# Swapping side chains on a minibinder for a DUF559 protein

The site on this target, a DUF559 domain-containing protein from Bacillota, posed a mixed chemical problem. An exposed strand edge offered backbone hydrogen bonds, aromatic and other nonpolar side chains lay beside it, and acidic and basic residues dotted the surroundings. A binder had to cover the greasy surface without stranding charges or polar groups away from water.

Target sequence: MKTYYQNHKDKENLAYAREMRRHMTPEESKLWFGFLKRYPIRFVRQKRIAGYIADFYCAKGKLIIEVDGIHHYTPKQREYDEKRSKVLMDWGYAVFRIDNDWIKNNFYEVCKYIDEMVMERTGIDIRKL

Starting binder, 63 residues: MRRSRRSRLFRLRPIRLPNGTVSYSLTLRSRDRRDRSRRGFSRLRIYMPPSPAFPRRLLRLFR

Here is the predicted structure of the unmutated complex.
């Protein structure tokens, strides 16, 4: 149902807000749609944690998964990423950082490692569900 | 012809947290045959809070 101010450009405002959100890379999309979206234990995307934005997050396990692009190869960016991961570990989070090429070339192994990290963090073996 | 599982490199590093406790960082690298960059490898890095079982359980995955 529309009101008298429907002449306002509501779609433009929504599109502007969406443009400010981070778009998924192909590797992030592969991991989400190919594995995490339907994972038996809930993962969410783009979770804000301690002033950072995590690519994927499992609250039950306090497990953060990050997909790293080639731009993370600079010494300065790597130093930042390591400091961030140490802060998150100090707060009780587990952090799993995955270079894009692992998702491209070793996807099944990445999924196996995620299953094991979930079991370690939650005590739940998803193969028994 | 060799299986790719022998091209993997891993490294377990202790990490001292700001609160003085020790946790672990585990790095697994897979050599990409076509990548001749200075890095030469793709990485997995796992940062876990301190746990008695974590290193043993995770190391079983890398055999």
């Amino acid at each position: 149902m529309k009101t008298y101010y429907q002449n306002h450009k509501d779609k433009e405002n929504l599109a502007y807000a969406r443009e400010m959100r981070r778009h998924m890379t192909p590797e992030e999309s592969k991991l989400w749609f190919g594995f995490l979206k339907r994972y038996p234990i809930r993962f969410v995307r783009q979770k804000r944690i301690a002033g950072y934005i995590a690519d994927f997050y499992c609250a039950k396990g306090k497990l953060i998964i990050e997909v790293d692009g080639i731009h993370h190869y600079t010494p300065k960016q790597r130093e930042y990423d390591e400091k961030r991961s140490k802060v998150l570990m100090d707060w009780g989070y587990a952090v799993f950082r995955i270079d894009n090429d692992w998702i491209k070339n070793n996807f099944y192994e990445v999924c196996k490692y995620i299953d094991e990290m979930v079991m370690e963090r939650t005590g739940i073996d998803i193969r028994k569900l | 012809m060799r299986r790719s599982r022998r091209s993997r490199l891993f490294r377990l590093r202790p990490i001292r947290l700001p609160n003085g406790t020790v946790s672990y960082s585990l790095t697994l690298r897979s050599r990409d045959r076509r990548d001749r960059s200075r890095r030469g490898f793709s990485r997995l890095r796992i940062y876990m809070p301190p746990s008695p079982a974590f290193p043993r359980r995770l190391l079983r995955l890398f055999r």

In the starting model, the binder's third strand paired with the target's V95, R97 and D99, while its helix lay against the target's Y113, E116 and E120. Every structure and effect described here came from a prediction model, with no binding measured. Each variant was compared with the template, meaning the best design up to that point. Residues numbered up to 63 are the binder's, and all higher numbers are the target's.

## R43T

Predicted binding was essentially unchanged with R43T. On the binder's third strand, arginine had formed a salt bridge with the target's D99 but also sat near the positive R78. Threonine kept the backbone pairing and hydrogen-bonded to D99 instead. Losing an attraction and a repulsion together may have evened out, and the swap was not kept.

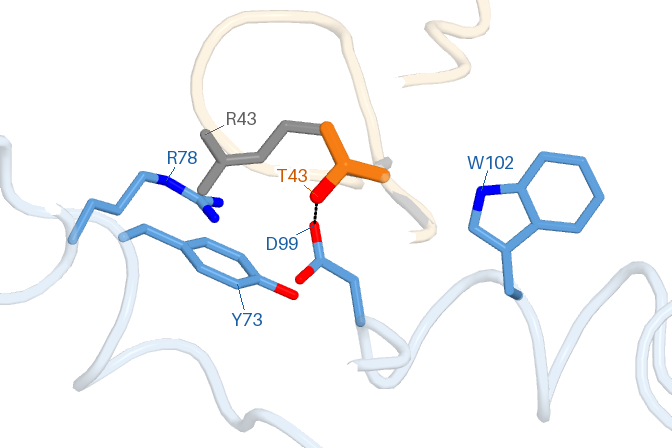
R43T with target Y73, R78, D99 and W102; in the close-ups, the old side chain is gray, the new one orange and target residues blue. The close-ups each come from a single predicted structure, whose polar contacts are dashed; the text follows the consensus of the predictions, so the two can differ.

## N19S

N19S scored above the template. Asparagine in this binder loop had already hydrogen-bonded to the target's D90, and serine did so while adding a backbone hydrogen bond. Nearby, the binder's L17 gained contact with D90 and P18 with K86. The shorter side chain probably let the loop settle closer to the target helix. This variant became the template.

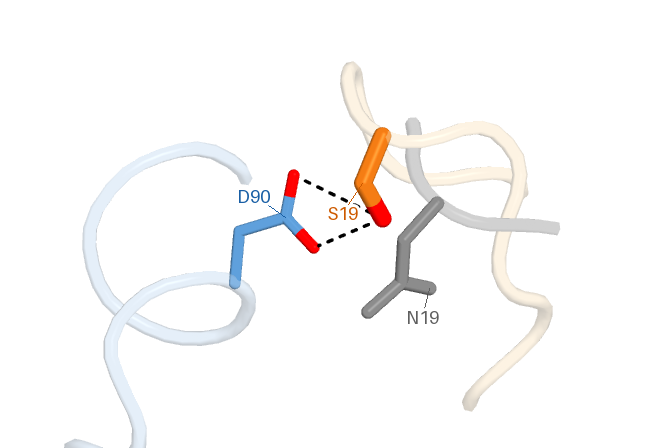
N19S beside the target's D90.

## R45Y

R45Y left computed binding about level. Arginine on the third strand had made salt bridges with the target's D68 and D99, at the cost of lying against the similarly charged R97. Tyrosine gave up those bridges, rested against R78 and R97, and hydrogen-bonded to R78. The backbone pairing with R97 survived, and the template kept its arginine.

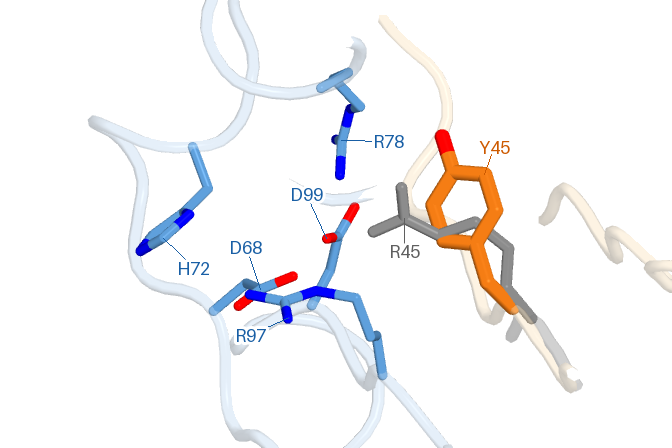
R45Y among target residues D68, H72, R78, R97 and D99.

## R45Q

R45Q also scored about the same as the template and was not adopted. Glutamine retained only the backbone pairing with the target's R97. That suggested the arginine's salt bridges had been worth little overall, perhaps because repulsion from R97 offset them.

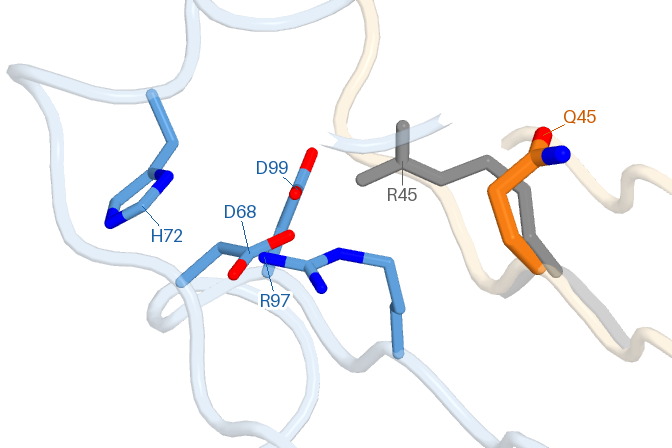
R45Q with the target's D68, H72, R97 and D99.

## L17M

Predicted affinity decreased with L17M. On the first strand, methionine touched the same target residues as leucine had: K86, M89 and D90. However, the adjoining binder loop lost the contact between P18 and K86, along with the backbone hydrogen bond from S19 to D90. Branched, less flexible leucine may have positioned that loop better, and it stayed.

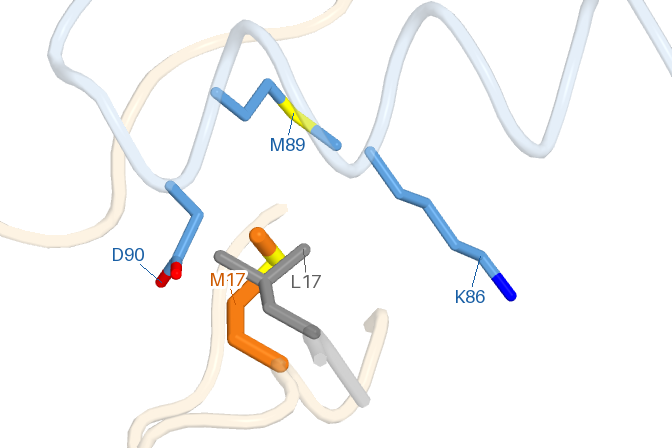
L17M against target K86, M89 and D90.

## Y47Q

Y47Q was predicted to boost binding. The third-strand tyrosine had hydrogen-bonded to the target's E82 and touched S85, M89, V95 and R97. Glutamine reached fewer residues, but it hydrogen-bonded to S85 and preserved both the contacts with M89 and V95 and the backbone pairing with V95. A slimmer side chain with a polar tip apparently suited this partly polar spot better than a ring did. The swap was carried forward.

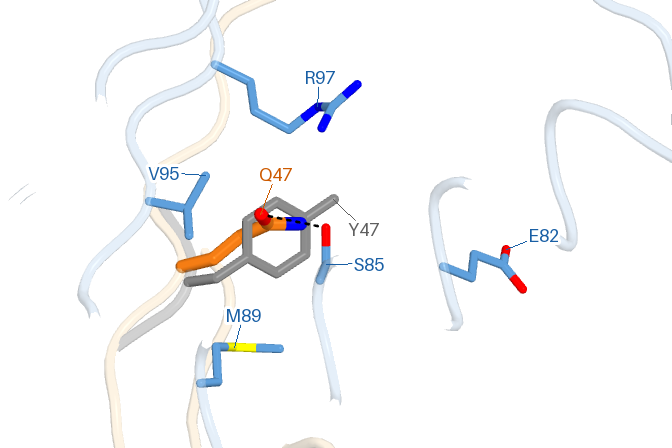
Y47Q surrounded by the target's E82, S85, M89, V95 and R97.

## S7P+L28F

Computed binding went down with S7P+L28F, so the pair was dropped. Neither serine nor proline at position 7, on the first strand, made lasting contact with the target. On the second strand, L28 had leaned against the target's W102, whereas phenylalanine met Y113 instead, and the binder's F62 lost its own contact with Y113. The larger ring may have crowded F62 out, although this variant alone could not separate the two swaps.

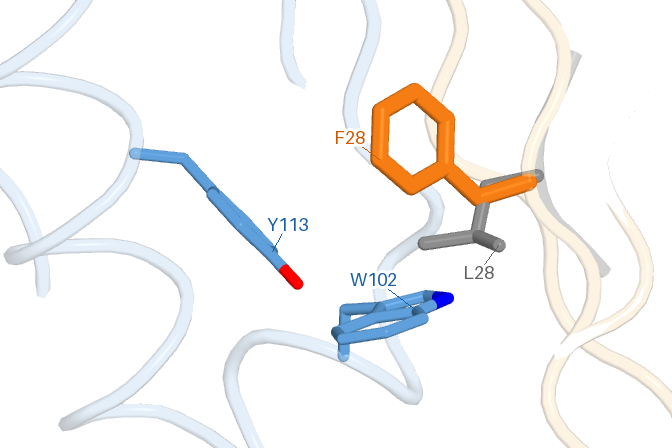
L28F with the target's W102 and Y113.

## L61I+F62V

L61I+F62V scored below the template and was set aside. Both helix positions still touched the target's Y113, and isoleucine kept E116 while adding K112. Elsewhere, the binder's P55 and L58 lost contact with E120. Side chains that branch at the beta carbon tend to suit helices poorly, and valine covers less surface than phenylalanine. Either effect could have unsettled the helix, but neither swap was tested alone.

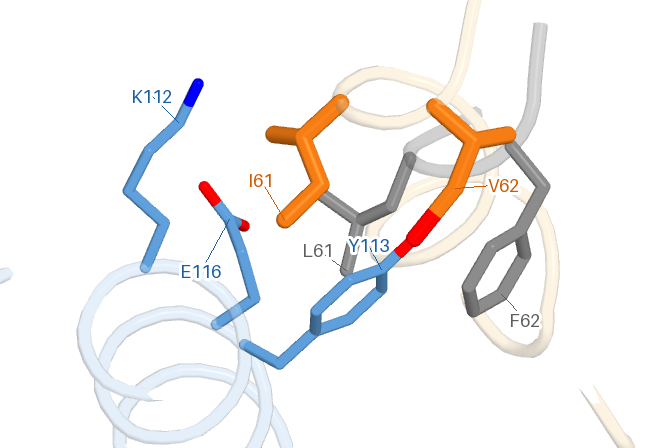
L61I+F62V next to target K112, Y113 and E116.

## S30Q+Q47A

Predicted binding was far weaker with S30Q+Q47A, which was discarded. The model could not place this binder with confidence, so there were no reliable new contacts to read. In the template, the small second-strand S30 had sat against the target's W102, and Q47 had engaged S85, M89 and V95. Glutamine might have been too large at position 30, alanine too small at 47, or both.

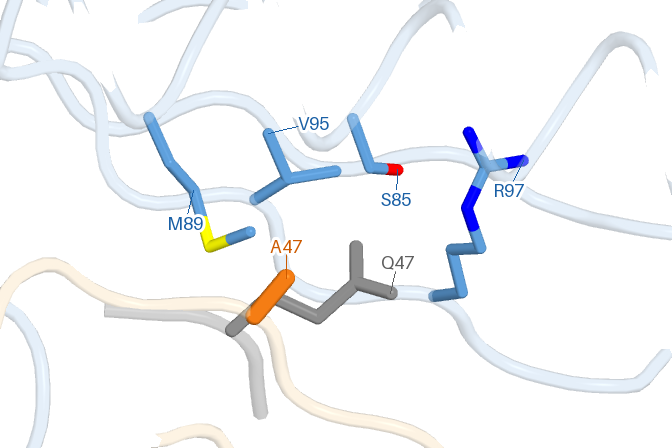
Q47A with the target's S85, M89, V95 and R97.

## S7P

On its own, S7P made no appreciable difference to predicted affinity and was not kept. Position 7 remained free of lasting target contacts. Because the template was the same one used for S7P+L28F, this result pointed to phenylalanine at 28 as the likely cause of that earlier decline.

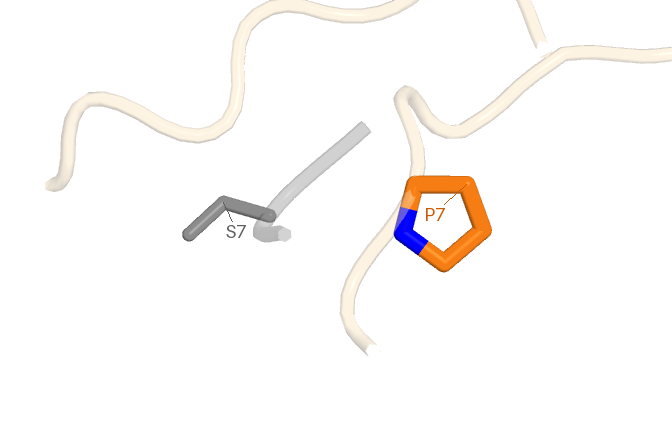
S7P, with the old binder laid onto the new pose and no target residue near enough to draw.

## R8V+R57K

R8V+R57K scored far below the template, and both arginines stayed. R8, on the first strand, had touched the target's W102, hydrogen-bonded to N106 and formed a salt bridge with E109. Valine did none of this. On the binder's helix, R57 had bridged to both E116 and E120, while lysine held only E120. Arginine's broad guanidinium group can serve several partners more readily than lysine's amine, though the loss could not be apportioned between the swaps.

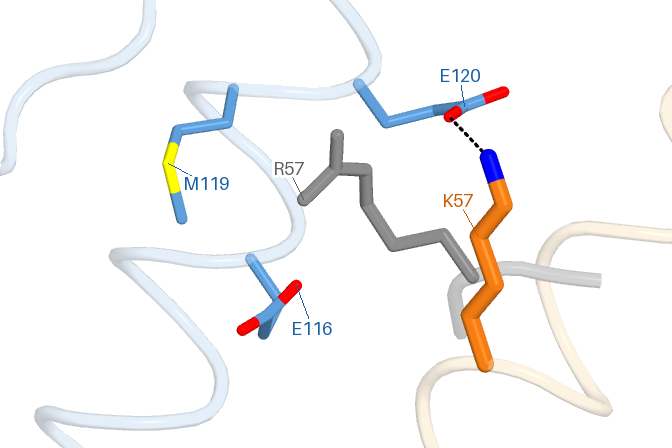
R57K near target E116, M119 and E120.

## T21R+R45T

Predicted affinity increased with T21R+R45T, and both swaps entered the template. T21, on the second strand, had only grazed the target's D90. Arginine formed a salt bridge with it and hydrogen-bonded to its backbone, although the binder's P18 lost contact with D90. At position 45, threonine kept the backbone pairing with R97 while shedding both the salt bridge to D68 and the repulsion from R97.

Since earlier replacements at 45 had been neutral, the new grip on D90 was a plausible explanation. Threonine also favors strands, however, and neither swap was isolated.

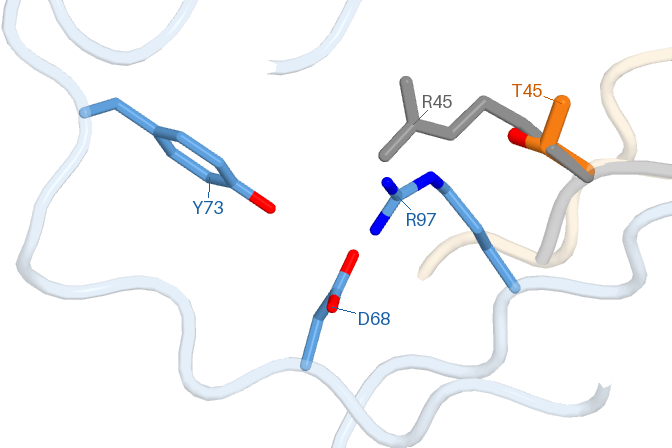
R45T with the target's D68, Y73 and R97.

## S7P on the updated template

With S7P, computed binding again held roughly steady. Proline had no persistent target partner, just as serine had had none. The binder's S42 lost a hydrogen bond to W102 and L44 lost contact with I98, at no evident cost. Serine was retained.

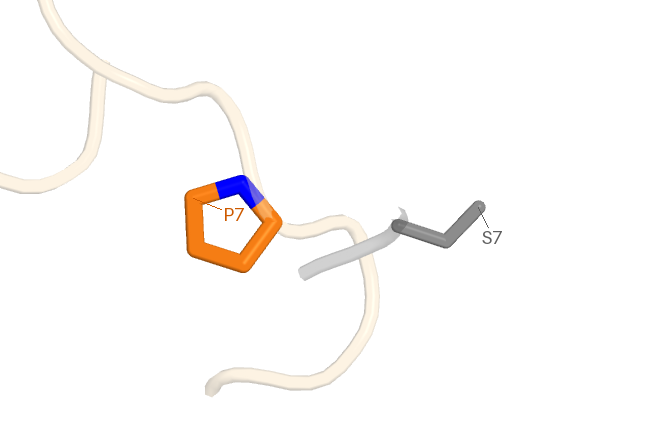
S7P, showing the old binder overlaid on the new pose, with no target residue within drawing range.

## R57Y

R57Y was predicted to diminish binding and was not adopted. Tyrosine lay against the target's M117 and E120 but could not reproduce the salt bridges to E116 and E120. The neighboring binder residue L58 also lost contact with E116 and M117. An uncharged ring seemed a poor exchange beside these glutamates.

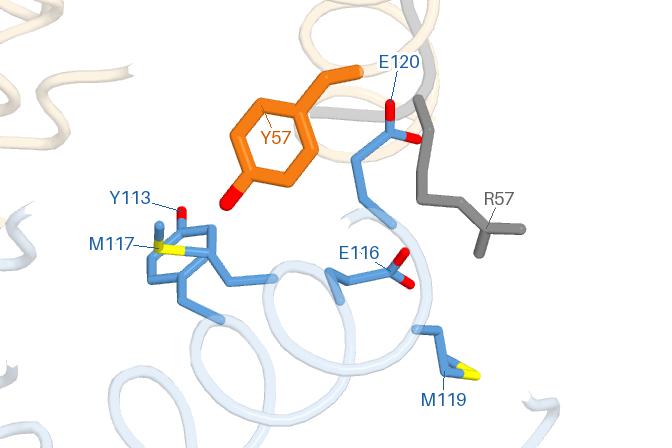
R57Y among the target's Y113, E116, M117, M119 and E120.

## S42T

S42T scored on a par with the template, which stayed as it was. Like serine, threonine at this third-strand position touched the target's D101 and hydrogen-bonded to W102, though a backbone hydrogen bond to W102 disappeared. The extra methyl group appeared to be tolerated without adding anything.

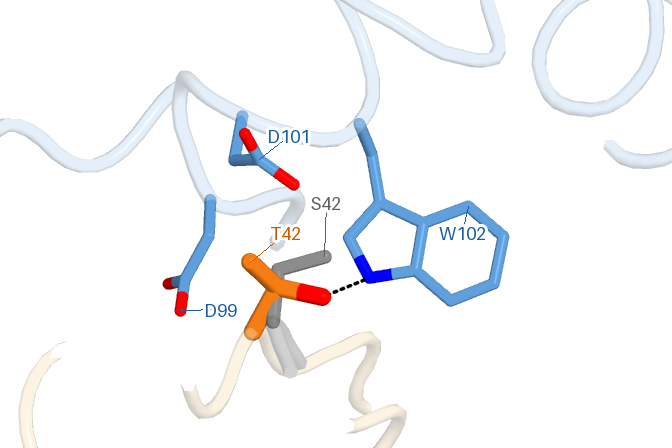
S42T beside target D99, D101 and W102.

## R57L

Predicted binding was weaker with R57L, so arginine remained. Leucine touched the target's E116, M117 and E120 but offered the glutamates no counter-charge. The binder's R56 picked up a salt bridge with E120, which did not make up the difference. Tyrosine, leucine and lysine had all lacked the bridge to E116, suggesting that this position needed to engage both acids.

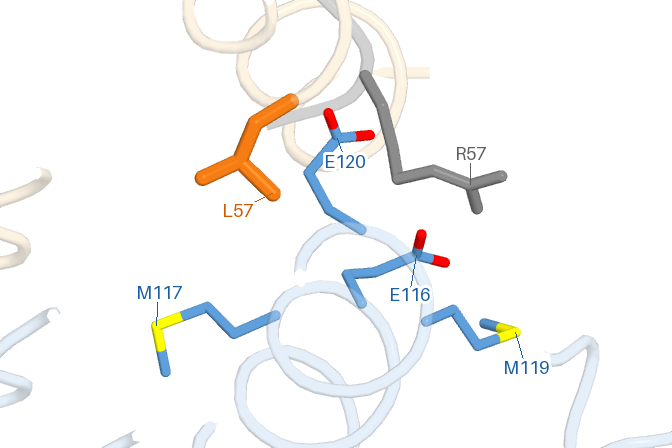
R57L with the target's E116, M117, M119 and E120.

## L58V+L59I

Computed binding went down with L58V+L59I, and both leucines were kept. On the binder's helix, L58 had covered the target's E116, M117 and E120, whereas valine held on to none of them. R57 also lost its bridge to E116. Position 59 had no lasting target contact with either residue. The shorter reach at 58 was the more direct explanation, but beta branching at either position could have disturbed the helix.

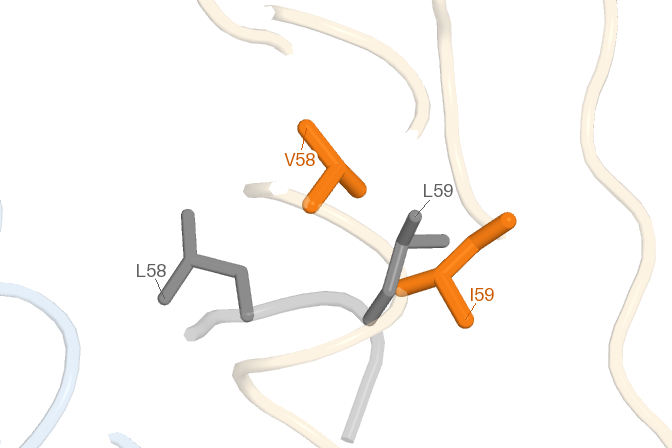
L58V+L59I, with the old binder superimposed on the new pose and no target residue close enough to show.

## P50T

P50T scored below the template and was left out. This loop proline had only brushed the target's M89 and D90, and threonine made no lasting contact, so direct interactions explained little. Further along the binder, F54 gained contacts with E116, M117 and E120, while P55 lost E120 and R57 lost its bridge to E116. Proline's rigidity may have helped steer the loop into the helix.

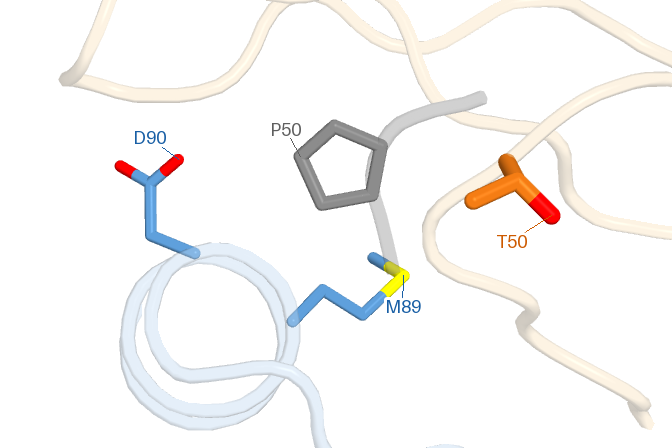
P50T near the target's M89 and D90.

## The resulting design

The best design combined N19S, T21R, R45T and Y47Q. It scored far above the starting binder, and its interface was predicted with confidence.

Final sequence: MRRSRRSRLFRLRPIRLPSGRVSYSLTLRSRDRRDRSRRGFSRLTIQMPPSPAFPRRLLRLFR

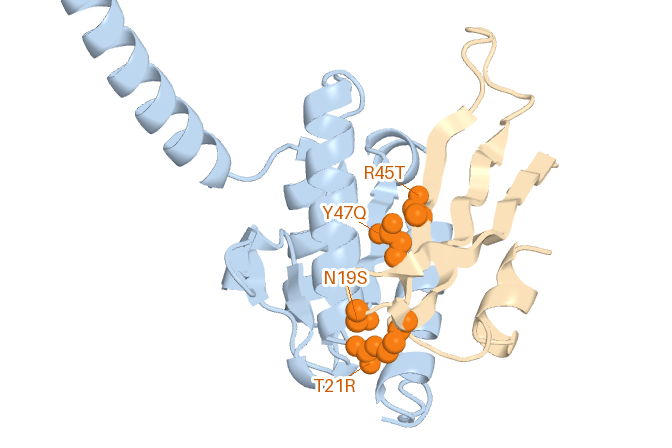
The whole final complex, with the target pale blue, the binder pale orange and side chains that differ from the start as orange spheres.

## What the predictions favored at this site

The modelled interface centered on backbone pairing between binder positions 43, 45 and 47 and the target's D99, R97 and V95. Arginine was dispensable at 43 and 45, while 47 favored glutamine, which reached the target's S85, over tyrosine. The binder's L44 and I46, never varied, covered the nonpolar surface around the target's F96.

Around the target's D90, the predictions favored leucine at binder position 17, a small serine at 19, and arginine at 21 in combination with threonine at 45. Against the helix bearing the target's E116 and E120, they favored arginine at 57, with L58, L61 and F62 providing nonpolar cover. R8, paired with the target's E109, also looked worth keeping, though it was never swapped alone.

The changes to avoid were uncharged residues at 57, methionine at 17, threonine in place of P50 and, probably, phenylalanine at 28. The paired swaps also argued against beta-branched residues in the binder's helix and, more strongly, against S30Q+Q47A and R8V+R57K.